Reshaping a minibinder against a cyanobacterial DUF4365 protein

The target was a DUF4365 domain-containing protein from Cyanophyceae, possibly just one domain of the full protein, and the binder was a helical chain of 77 residues.

Target sequence: MMKQDMKHFIAQRAENLAVVYLSRSHNLAIEHMRADYGLDLLVTILRDNLPTGRVFGVQVQAQEGLLQDTPVEIAFHLSPQERSYLKELPFPVCALLFTMDNDMGYGKWLRYPTANQTNPYSLAQSSWRCLDELPIEQMLKEVNAWYDQKSLPAVQLENS

Starting binder: MSRREEAEEGLRAFREYMRSQFEENLERLREKRRRRGGSEDDEELIRSLREAGEILFEMGPKGMVLAFLILAKAAAQ

Here is the predicted structure of the unmutated complex.
């Protein structure tokens, strides 16, 4: 196995771990994206096994060792080109980082959902969360809450 | 409303949202290119991106996402 093939193997393994985590929900359809666009997976949200149309993107990275001396935010890296692509996307994007020595996963919103934010263009300032402590249903709830605000007609609160 | 009707309504709302966002992003790219002097190549690019977006949007959610990724790549140049 060539060195370049080994890097491909490690990246593929991290994507597989991401799919395992995401597939804990029966309400998601997961597709692999082509390279060169900054998204590794596209997730479509289902309702009663029917597509809702709602999506979010996933950027997956792997770290070969444990995060012993490197905080997660330092270990995860986006190129300037990838940051530029994210700014143009009208849908949520999360990052998933996996440490290959122990298969621990960590997640963060790179674009949109913060439960406390009403500004749809704000880059989320969320901290990294350990996936063992983050049920996938919580991420789904966060995505759906974000879309609910986009899909609702003008709020009738004190418009009256 | 049945479960199928709710899903169809959600998909329609999602499509409308995504199309409006695509047009906003495309117009923003046009303005950016115009401010840099503009050219016939820029207008051809905008036309090509709009045409590609129309085709891609017909393919469903993955097509819509690809349209945005292609537009984002063009905007980064």

The site on the target combined strand residues, including E31, L42 and V55, with loops around M33 to L39, R47 to R54 and L89 to F91, flanked by helical residues such as Y85, E88 and Y147. The binder met it with its first and third helices. All structures and effects here come from a structural model and are plausible but untested predictions.

Each trial was compared with the parent sequence, the best design up to that point. Replacements were always in the binder, and the residues they touched belong to the target.

1. The first trial combined R to M at position 3, F to R at position 14 and L to V at position 66. R3 had formed a salt bridge with D48, F14 had rested on G53, R54, V55 and Y147, and L66 had touched M33. Predicted binding was far weaker, and the model could not place the binder reliably. Losing the salt bridge or putting a charge against a partly nonpolar patch could have been responsible, but the effects could not be separated.

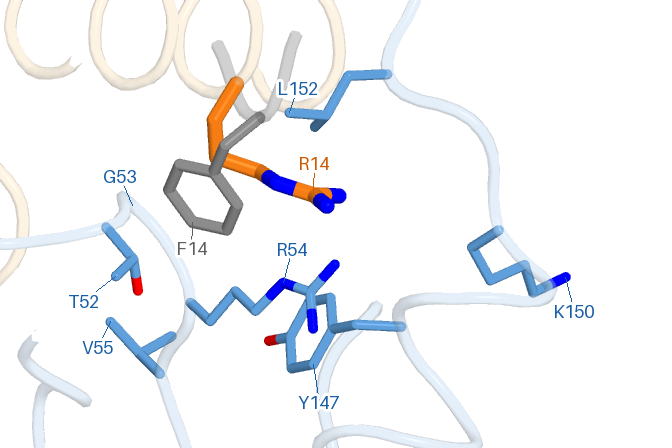
F to R at position 14 near target G53, R54, V55 and Y147, with the old side chain gray, the new one orange and target residues blue. The close-ups each come from a single predicted structure, whose polar contacts are dashed; a bond that most other predictions lack is treated as absent in the text.

2. A to L at position 72 enlarged a third-helix residue lying against Y85 and E88. The design came out behind in the prediction. Leucine kept both neighbors and some packing appeared elsewhere, but binder N25 lost its hydrogen bond to the E88 backbone and binder F14 left Y147. The extra bulk probably nudged the helices out of position.

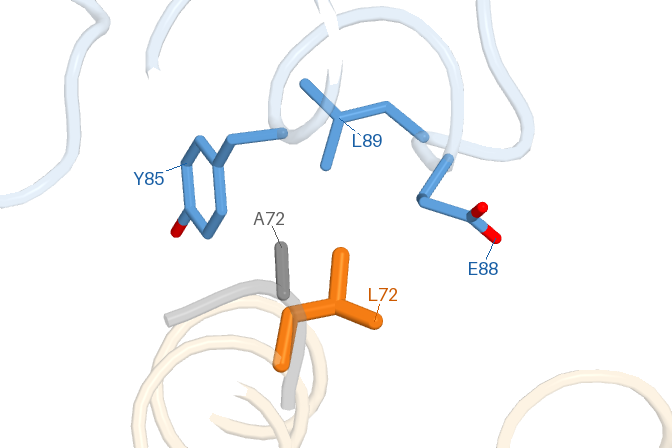
A to L at position 72, with target Y85, E88 and L89.

3. Q to E at position 21 put a negative charge on a first-helix residue that leaned on P90. Computed binding went down. Glutamate still touched P90, so the contacts did not explain the loss, although a carboxylate would gain little from a proline ring.

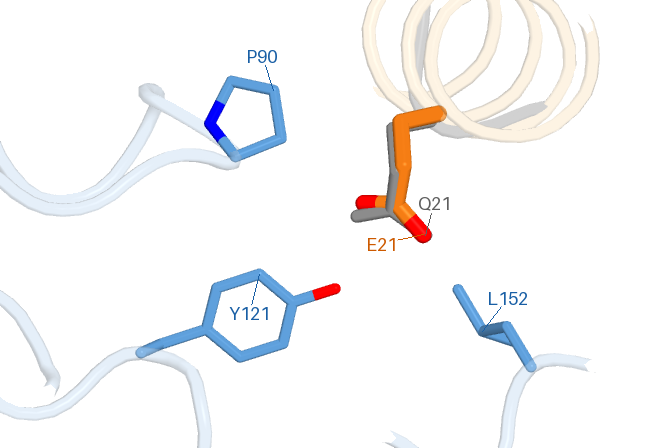
Q to E at position 21, with target P90, Y121 and L152.

4. This trial joined F to S at position 14, N to K at position 25 and V to I at position 65. F14 had covered the patch around G53, N25 had bonded to the E88 backbone, and V65 had sat on L42 and F91. The result was a predicted loss. Serine reached only G53, isoleucine kept valine's partners, and lysine touched E88 without the hydrogen bond while approaching the like charge of target R111. That repulsion may have contributed, though no replacement was tested alone.

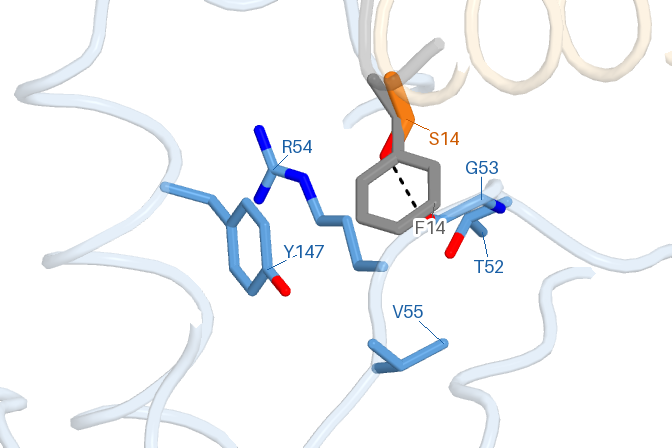
F to S at position 14, with target G53, R54, V55 and Y147.

5. V to A at position 65 trimmed the third-helix side chain facing L42 and F91. Predicted binding was stronger, and this became the parent sequence. Alanine still reached both residues, while binder M64 gained contact with V55 and binder K62 left L42. A methyl group apparently sufficed here and may have let the helix settle more comfortably.

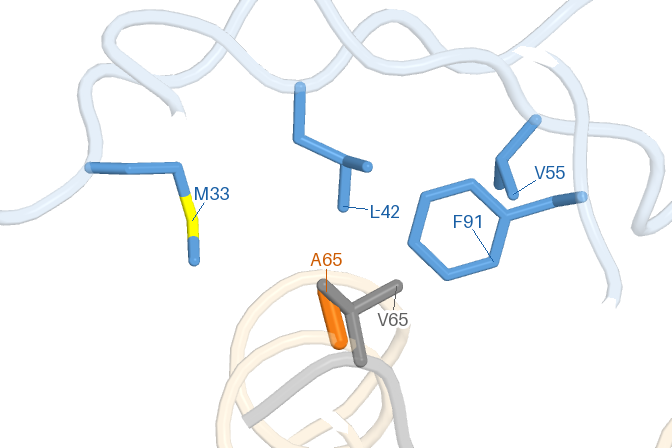
V to A at position 65, with target M33, L42, V55 and F91.

6. A to Q at position 65 placed a longer, polar side chain where alanine met L42 and F91. Computed binding fell steeply, and no dependable bound arrangement emerged. The amide probably found neither room nor hydrogen-bonding partners in this hydrophobic spot.

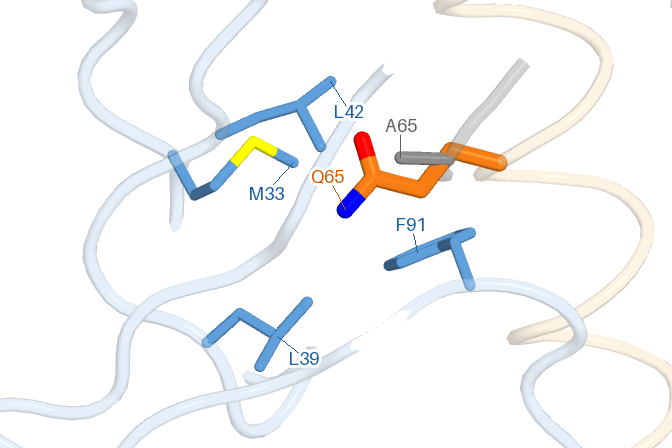
A to Q at position 65, with target M33, L39, L42 and F91.

7. A to E at position 65 offered the same L42 and F91 surface a carboxylate. This was a large predicted loss, again without a credible model of the complex. Burying a charge is costly, but neutral glutamine had also fared badly, so length and polarity were the likelier shared problem.

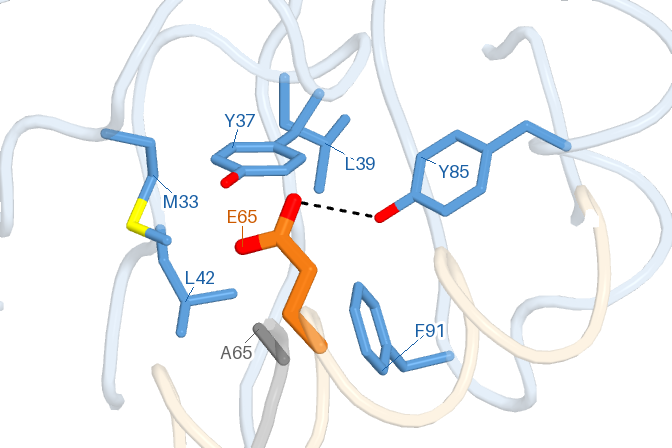
A to E at position 65, with target M33, L39, L42 and F91.

8. M to F at position 64 exchanged the flexible chain touching V55 for an aromatic ring. The design was far inferior by the score. Phenylalanine made no consistent target contact. Nearby, binder P61 reached T44, and binder K62 traded M33 and a hydrogen bond to the H32 backbone for L42 and a salt bridge with E31. The rigid ring seemingly could not fit where methionine had, shifting this end of the helix.

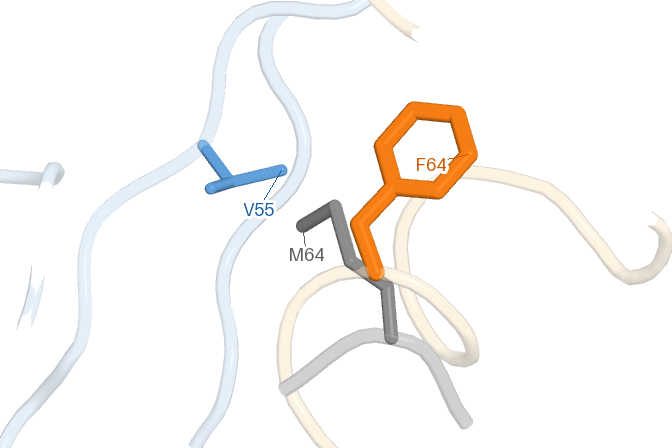
M to F at position 64, with target V55.

9. Next came R to T at position 28, M to L at position 64 and L to V at position 69. R28 had paired with E88, M64 had touched V55, and L69 had nestled among Y37, L39 and L89. The combination came out far behind in the prediction, with no trustworthy placement on the target. Removing a salt bridge and shortening a well-packed leucine were both plausible causes, but neither was isolated.

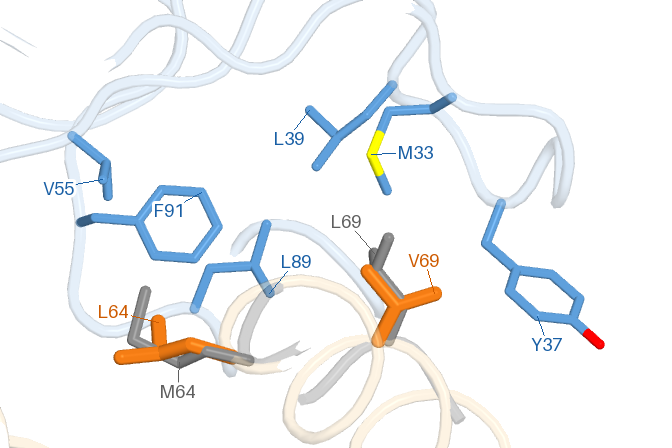
L to V at position 69 and M to L at position 64, with target Y37, L39, V55 and L89.

10. Q to N at position 21 shortened the side chain on P90 while keeping its amide. Predicted binding was weaker. Asparagine still touched P90, and binder Y17 regained packing and a backbone hydrogen bond there, but binder M64 lost V55. Taken with trial 3, this suggested that both glutamine's reach and its neutrality mattered.

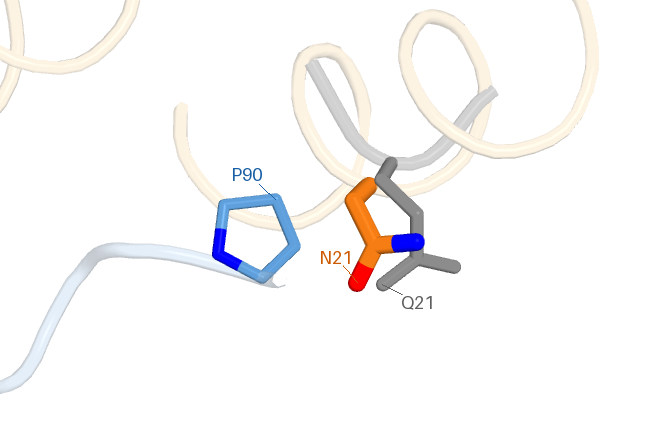
Q to N at position 21, with target P90.

11. This trial made L to Q at position 11, F to A at position 14 and K to A at position 62. L11 had only grazed P51, T52 and G53, while F14 had lain on G53, R54, Y147 and L152. K62 had touched E31 and M33 and bonded to the H32 backbone. Computed binding went up, and all three replacements entered the parent sequence. Glutamine settled on P51 and T52, A14 touched only G53, and A62 hydrogen-bonded to E31 through its backbone. Binder Y17 engaged P90, and binder A65 reached M33. Shedding bulk may have allowed a closer approach, but the credit belonged to the set.

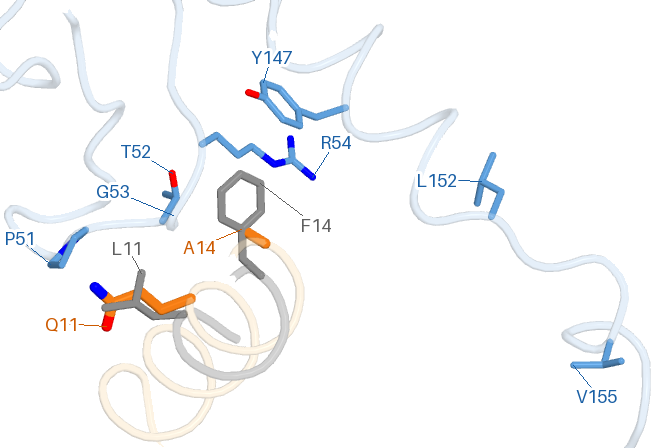
F to A at position 14 and L to Q at position 11, with target P51, T52, G53 and Y147.

12. A to R at position 14 put a long, charged side chain in place of the methyl group on G53. The predicted loss was large, and the binder's position became uncertain. Arginine had also been present in trial 1, but here it acted alone. Since this site had accommodated phenylalanine, charge was a likelier cause than size alone, perhaps through the nearby target R54 and K150.

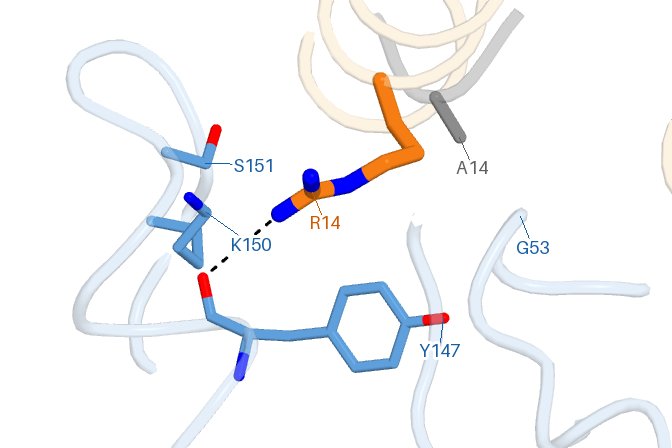
A to R at position 14, with target G53, Y147 and K150.

13. K to F at position 73 set an aromatic ring where lysine had lain against Y37 and Y85, late in the third helix. The design was inferior by the score. Both contacts remained, leaving no obvious explanation. Lysine's flexible chain and charged tip may simply have suited the tyrosines better.

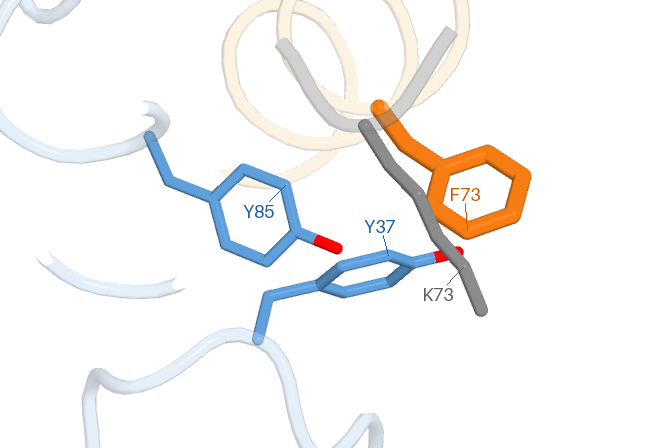
K to F at position 73, with target Y37 and Y85.

14. A to V at position 7 enlarged an early first-helix residue touching L50. This brought a predicted gain, and valine joined the parent sequence. It kept L50 and also reached R47, probably filling spare room beside the loop with nonpolar surface.

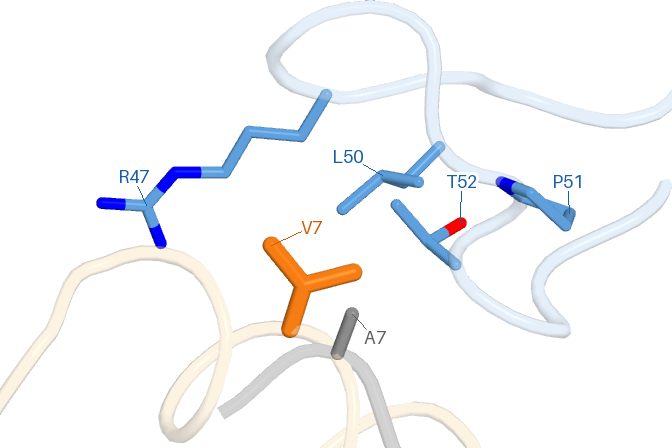
A to V at position 7, with target R47 and L50.

15. L to I at position 66 moved the branch point of a side chain that now rested on Y37. Predicted binding was essentially unchanged, and leucine stayed. Isoleucine touched M33 instead, while binder A65 lost that residue, so the rearrangement looked like an even trade.

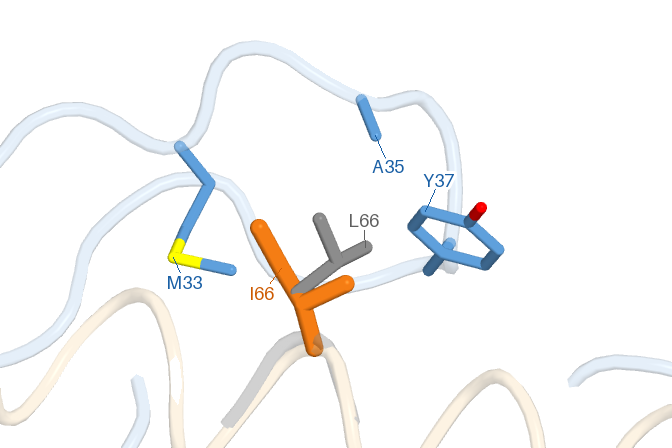
L to I at position 66, with target M33, A35 and Y37.

16. K to W at position 73 presented a larger ring system to lysine's neighbors, Y37 and Y85. Computed binding went down sharply. Tryptophan kept only Y37, and although binder Q11 gained packing on P51, binder A62 lost E31 and binder A65 lost M33. The indole may have levered the third helix away, extending the trend seen with phenylalanine.

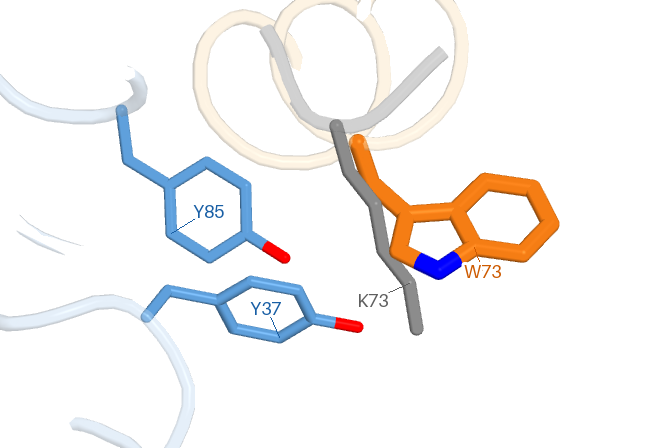
K to W at position 73, with target Y37 and Y85.

The best design came from trial 14 and carried V7, Q11, A14, A62 and A65. Its predicted binding was far stronger than that of the starting binder, and its interface was modelled with confidence.

Final binder: MSRREEVEEGQRAAREYMRSQFEENLERLREKRRRRGGSEDDEELIRSLREAGEILFEMGPAGMALAFLILAKAAAQ

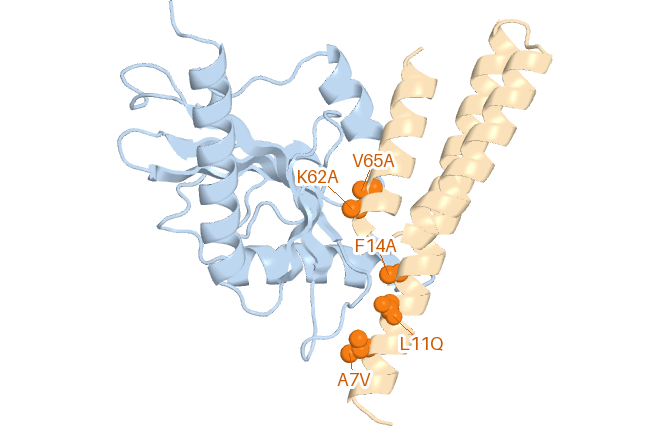
The whole final complex, with the target pale blue, the binder pale orange and side chains that differ from the start as orange spheres.

The predictions favored a closely fitted third helix, with alanine at position 65 against target M33, L42 and F91, flexible methionine at 64 on V55, a small residue at 72 and lysine at 73 beside Y37 and Y85. Position 66 accepted leucine or isoleucine. On the first helix, they favored valine at 7 against R47 and L50, and glutamine at 21 on P90. Q11, A14 and A62 were supported as a group.

The final model also retained binder L69 among target Y37, L39 and L89, and binder Y17 and F68 on P90. Binder R3 paired with target D48, and binder N25 and R28 held target E88, though none of these was tested individually. The choices to avoid, by these predictions, were long polar side chains at 65, arginine at 14, glutamate or asparagine at 21, leucine at 72, and aromatic rings at 64 or 73.